Student: The target is large ribosomal subunit protein uL22 from the Microgenomates group: MLIKAEQKFIRMSSTKLRFVANSIRKMDPERAIAYLEYLPKRAAMPLVKTIKQALANARNNLKLTDNLVIRELSVGEGPRYKRGMAASKGQYHPIVKKTAHIRVILETVEQKKGGKRWDKKLTQSVSEQA

The starting minibinder is: SKELEEIFYEMIRYMGIDSPKDIKKLRKALKELKKRAKELSFKEMFKEFTRIIKKVDPEIDDDDVSLMFVVFLFMIDLENQ

Tutor: Every structure and effect we discuss comes from a computed prediction, not a measurement.

Student: How does the binder with L67M and F74V compare with the starting design in affinity?

Tutor: It is predicted to outperform it, and becomes the template. Both mutations lie in helix 4. Met67 keeps leucine's contacts with target Lys16, Val20 and Ala43 and adds Met12. Phe74 spanned target Ser23, Ile24, Met27, Tyr35 and Leu36, whereas Val74 holds only Met27. The binder shifts, so the smaller residue may let it settle differently, but neither mutation can be credited alone.

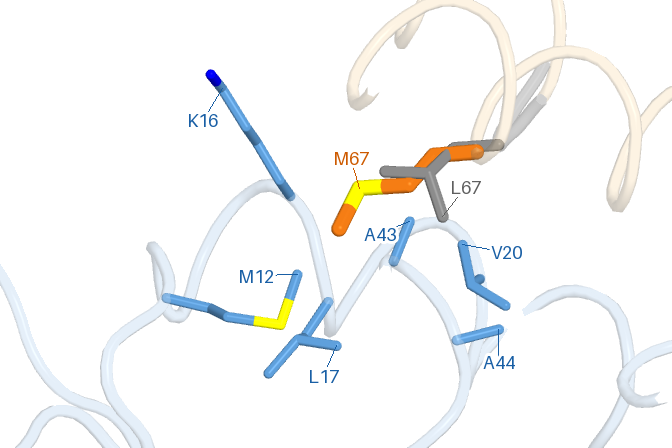
L67M near target Met12, Lys16, Val20 and Ala43, with the old side chain gray, the new one orange and target residues blue. These views use one predicted model apiece and draw its polar contacts as dashes; the text goes by what most predictions agree on, which may be fewer bonds.

Student: Is F46Y a gain-of-affinity mutation?

Tutor: No, predicted affinity is about unchanged, so the template stays. In helix 3, Phe46 lies against target Pro40 and Lys41. Tyrosine keeps Pro40, and its hydroxyl brings no evident benefit.

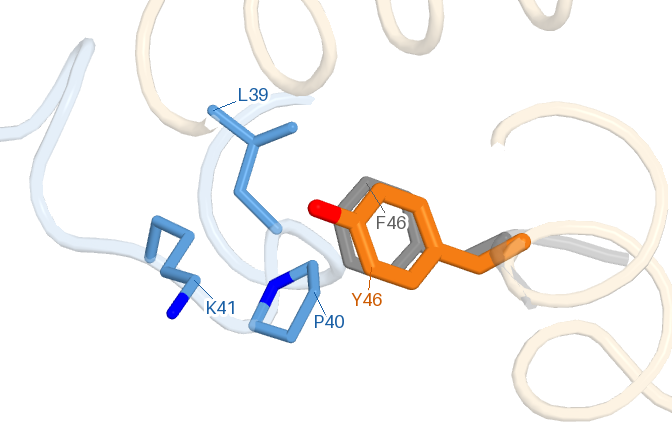
F46Y beside target Leu39, Pro40 and Lys41.

Student: Are M11W and Y14Q likely to strengthen binding?

Tutor: No, they are predicted to weaken it greatly. In helix 1, Met11 and Tyr14 both cover target Phe19, and Tyr14 also meets Thr15 and Lys16. The variant cannot be placed reliably. Tryptophan may crowd this patch, or glutamine may cover it poorly.

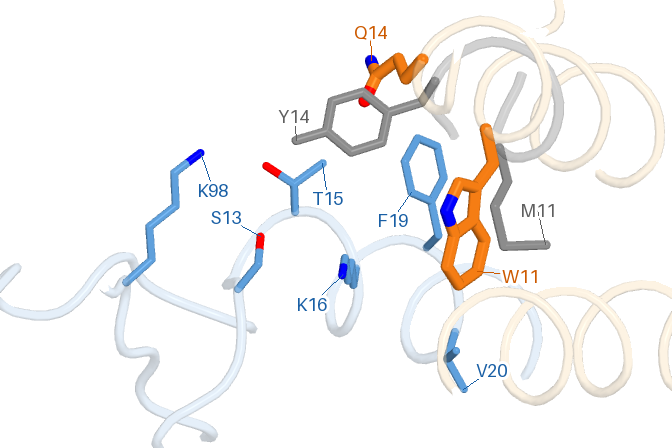
M11W and Y14Q near target Thr15, Lys16 and Phe19.

Student: Do E3K and D77P give the target a stronger partner?

Tutor: No, a much weaker one in the prediction. Glu3 in helix 1 forms a salt bridge with target Lys26. Asp77 in helix 4 forms one with target Arg31 and hydrogen-bonds to Tyr35. Neither replacement keeps a steady contact. Lysine reverses a complementary charge, while proline removes one and may distort the helix.

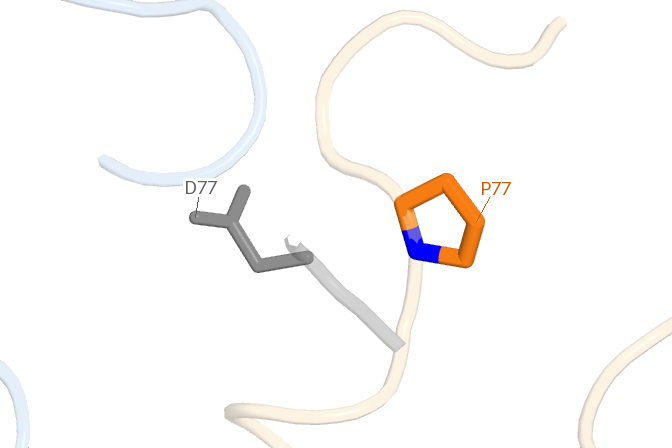
D77P, with the old binder laid onto the new pose.

Student: Would V71Y with L73Q be a stronger or a weaker candidate?

Tutor: Far weaker, the prediction suggests. In helix 4, Val71 rests on target Ser23 and Leu73 on target Tyr35. No trustworthy arrangement emerges for the variant. Tyrosine may be too large at 71, or glutamine too polar against the target's ring.

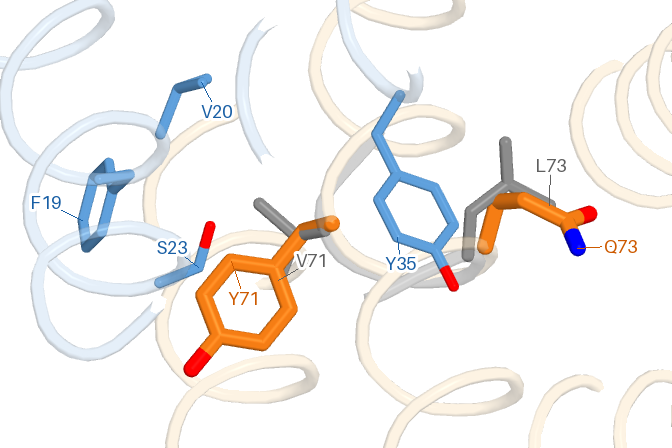
V71Y and L73Q laid onto the earlier pose, near target Phe19, Val20, Ser23 and Tyr35.

Student: How does the variant with F42M and S66K compare with the template?

Tutor: Its predicted affinity is higher, making it the new template. Met42 in helix 3 meets target Tyr38, as phenylalanine did. In helix 4, Ser66 touched target Lys41, while Lys66 lies against Pro40, perhaps using its long hydrocarbon stem. Binder Asp63 and Met67 also gain that proline, though Phe46 leaves it. Closer engagement of this target loop may explain the pair's advantage.

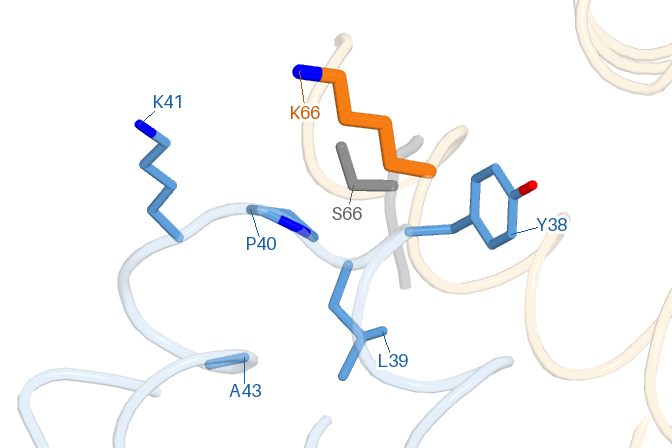
S66K beside target Leu39, Pro40 and Lys41.

Student: Do E3L and V74G bring a gain in affinity?

Tutor: No, they reduce predicted affinity, and we keep the template. Leu3 loses the salt bridge to target Lys26. Val74 by now fits against target Ser23, Ile24, Met27 and Tyr35, but glycine only grazes Ser23 and Met27. Lacking a side chain, it probably leaves a gap and loosens the helix.

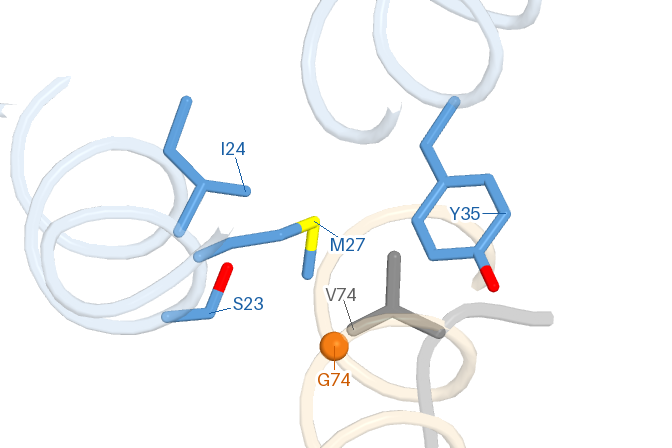
V74G near target Ser23, Ile24, Met27 and Tyr35.

Student: Is M67I likely to strengthen binding?

Tutor: Yes, the prediction favors it, and it joins the template. Isoleucine keeps target Met12, Lys16, Leu39 and Pro40 while giving up Leu17, and binder Leu73 gains target Tyr38. A more rigid, branched side chain may suit this largely nonpolar pocket better than flexible methionine.

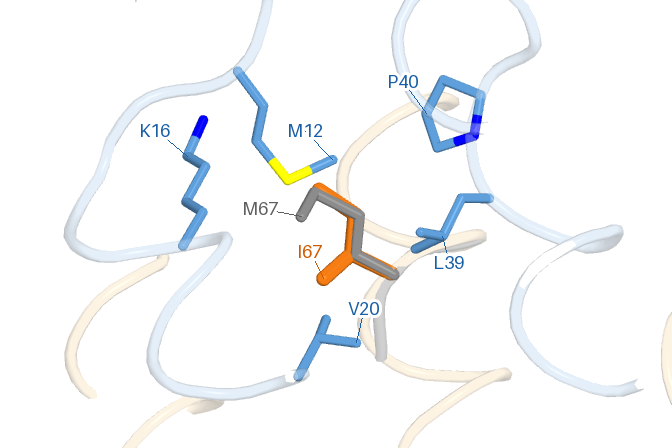
M67I among target Met12, Lys16, Val20, Leu39 and Pro40, with the old binder laid onto the new pose.

Student: Do M11Y and F69Y make a stronger partner?

Tutor: No, the modelled partner is much weaker. Tyr11 keeps target Phe19 and adds Lys16, while position 69 in helix 4 loses its faint contact with target Tyr38. Binder Ile67 loses target Met12 and Pro40, so the added bulk may unseat helix 4.

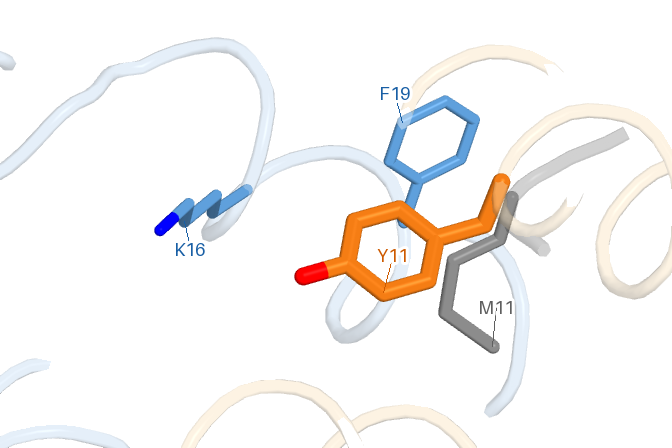
M11Y beside target Lys16 and Phe19.

Student: Would K66Q with F69L be stronger or weaker?

Tutor: Much weaker, by prediction. Gln66 trades target Pro40 for a hydrogen bond to the Lys41 backbone, and Leu69 reaches target Leu39. Meanwhile, binder Ile67 loses Pro40, and binder Val70 and Leu73 lose target Tyr35 and Tyr38 respectively. The new contacts apparently cannot repay that lost packing.

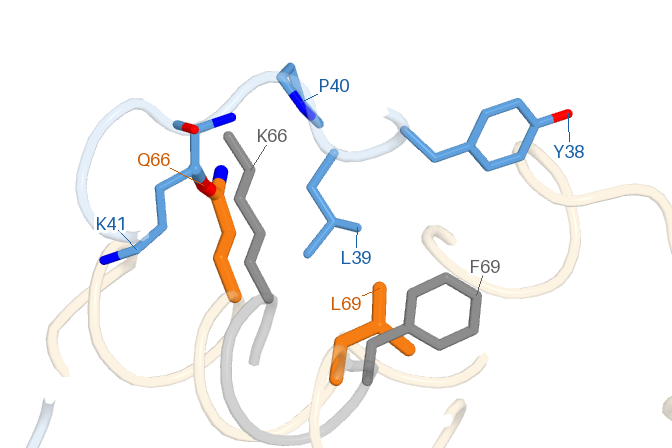
K66Q and F69L near target Tyr38, Leu39, Pro40 and Lys41.

Student: How does K38E compare with the template?

Tutor: Its predicted affinity falls far short. Binder Lys38, in helix 2, has no steady target contact, and glutamate merely brushes target Lys121. Elsewhere, binder Asp63 loses its salt bridge to target Arg42, and Ile67 and Leu73 lose some packing. The local contacts do not explain this.

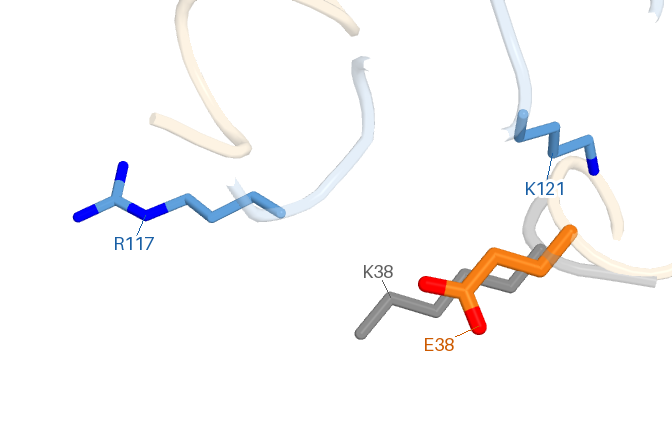
K38E near target Arg117 and Lys121.

Student: Is D77Y a gain-of-affinity mutation?

Tutor: No, predicted affinity drops sharply, and the binder's placement becomes uncertain. Asp77 sits against target Met27, pairs with Arg31 and hydrogen-bonds to Tyr35. A large neutral ring cannot form that salt bridge, which probably matters.

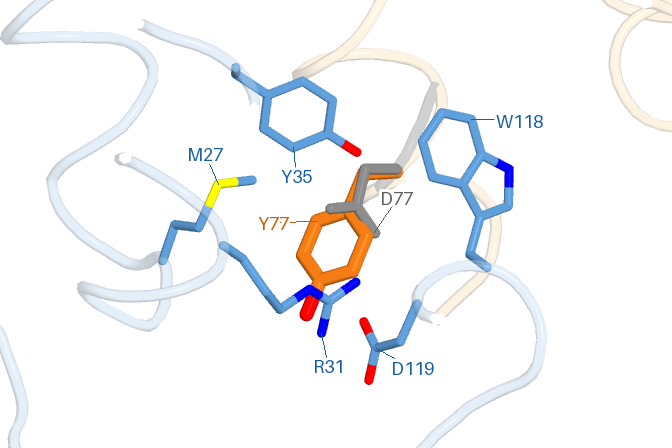
D77Y laid onto the earlier pose, near target Met27, Arg31 and Tyr35.

Student: Are K43I and D64Y likely to strengthen binding?

Tutor: No, they are expected to weaken it greatly, and no dependable pose is found. Lys43 in helix 3 has no steady target contact, whereas Asp64 in helix 4 pairs with target Lys16. Losing that charge is a plausible cause, though K43I may contribute.

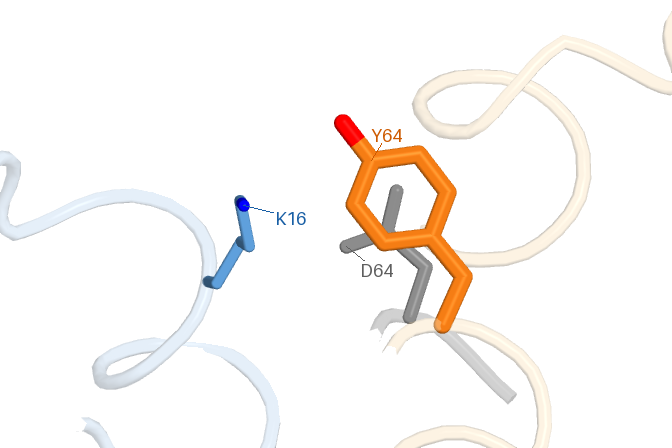
D64Y beside target Lys16.

Student: Do A37Y and F46E give the target a stronger partner?

Tutor: No, a far weaker one as modelled. Position 37, in helix 2, stays out of contact. Glu46 hydrogen-bonds to target Tyr38, where Phe46 had no steady partner, but binder Ile67 loses target Met12, Lys16 and Pro40. Either mutation might disturb how the binder's helices pack together.

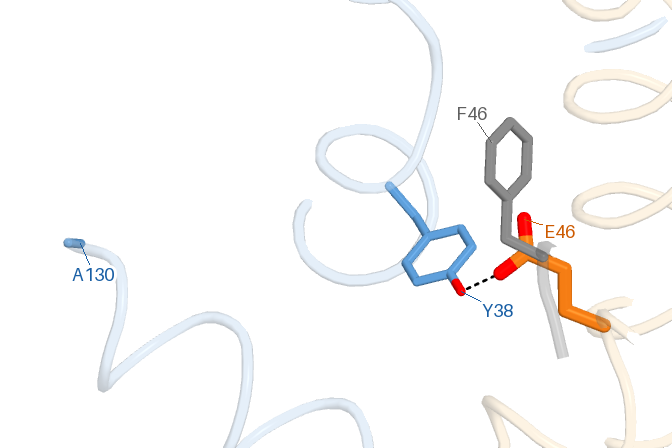
F46E near target Tyr38 and Ala130.

Student: Would D77I be a stronger or a weaker candidate?

Tutor: It is predicted to be far weaker. Isoleucine keeps none of aspartate's contacts, the binder shifts, and its Val70, Leu73 and Val74 all leave target Tyr35. As with tyrosine and proline, the carboxylate is gone, suggesting that it anchors this end of helix 4.

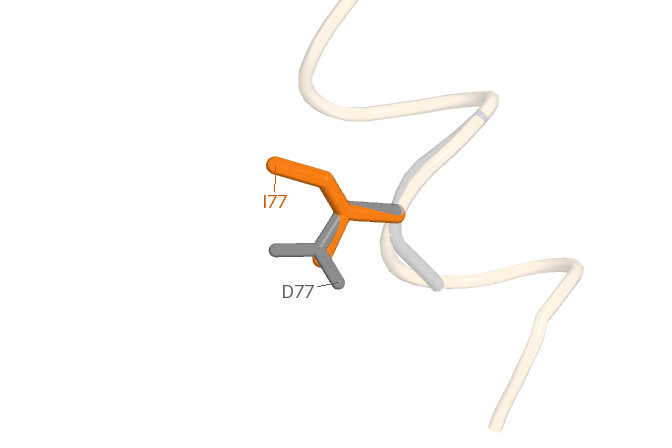
D77I, with the old binder laid onto the new pose.

Student: How do E10D and L73E compare with the template?

Tutor: They fall well below it in predicted affinity. In helix 1, Glu10 lies along target Phe19, which the shorter aspartate hardly reaches. Glu73 keeps target Tyr35, adding a backbone hydrogen bond, but loses Tyr38. The binder moves, and its Asp63 and Ile67 leave target Pro40. Both mutations plausibly reduce nonpolar cover of the target's rings.

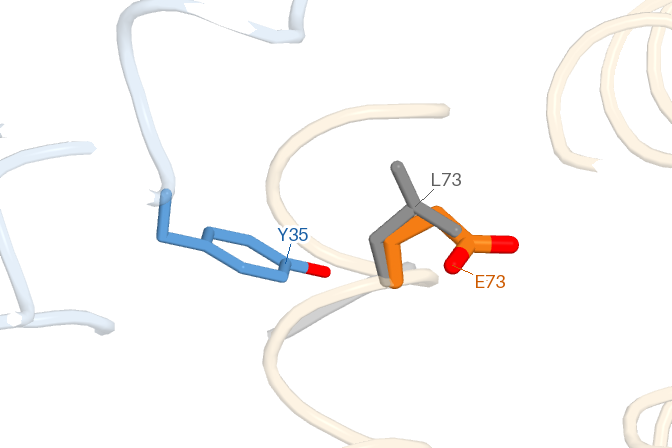
L73E beside target Tyr35, with the old binder laid onto the new pose.

Student: Is M42I a gain-of-affinity mutation?

Tutor: No, computed affinity is about the same, so Met42 stays. Isoleucine also meets target Tyr38, although binder Leu73 loses it. Either nonpolar side chain seems adequate here.

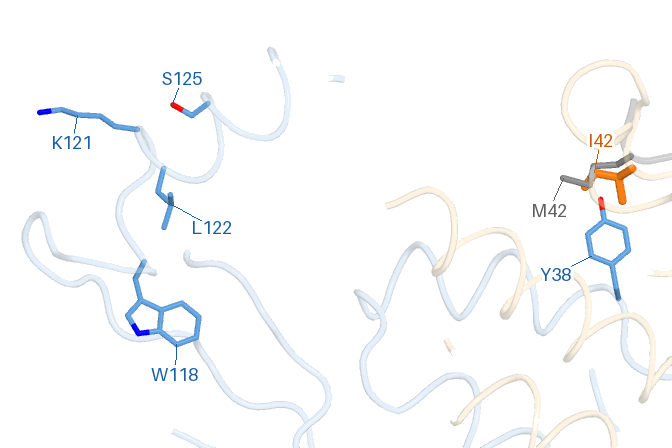
M42I near target Tyr38, Trp118 and Leu122.

Student: Are F46I and N80L likely to strengthen binding?

Tutor: No, they are predicted to be about neutral, and are not kept. Neither original residue has a steady contact. Ile46 gains target Tyr38, and Leu80, ending helix 4, skims target Tyr35. Losses elsewhere, including binder Val74 against target Ile24, may offset this.

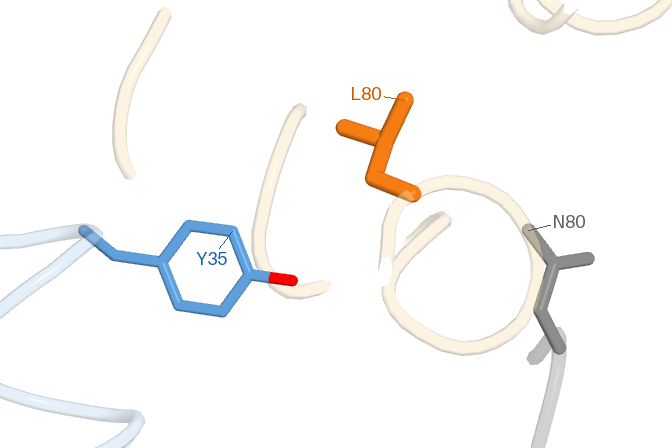
N80L near target Tyr35, with the old binder laid onto the new pose.

Student: Which design is best overall?

Tutor: The template carrying F42M, S66K, L67I and F74V, with a confidently modelled interface and far better predicted binding than the start: SKELEEIFYEMIRYMGIDSPKDIKKLRKALKELKKRAKELSMKEMFKEFTRIIKKVDPEIDDDDVKIMFVVFLVMIDLENQ

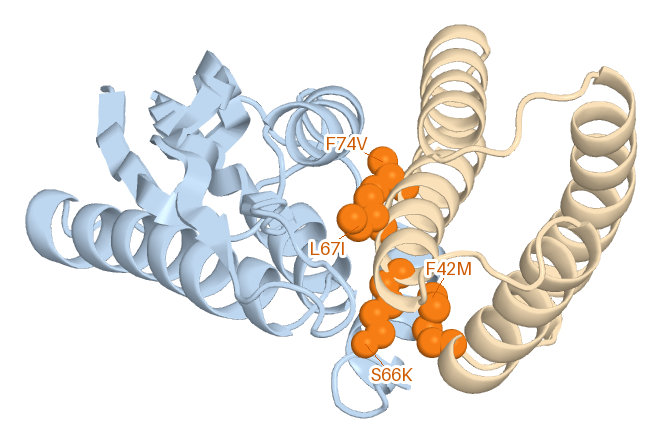
The final complex, with the target pale blue, the binder pale orange and side chains that differ from the start as orange spheres.

Student: What does this target want from a binder?

Tutor: The predictions favor a nonpolar face on helix 4: Ile67 against target Met12, Lys16, Leu39 and Pro40, with Val70, Val71, Leu73 and Val74 covering the region from target Val20 to Leu39. Acidic residues flank it, with binder Asp63, Asp64 and Asp77 pairing with target Arg42, Lys16 and Arg31 respectively. Asp77 and Ile67 have the clearest support, from single mutations.

They also favor keeping binder Glu10, Met11 and Tyr14 over target Phe19, Lys66 against target Pro40, and methionine or isoleucine at 42 against target Tyr38.

They argue against replacing Asp77 or making binder Lys38 acidic. Less certainly, since these mutations came in pairs, they disfavor large rings at 11, 64 or 71, polar residues at 73, glycine at 74, and new hydrogen bonds that cost the packing around Ile67.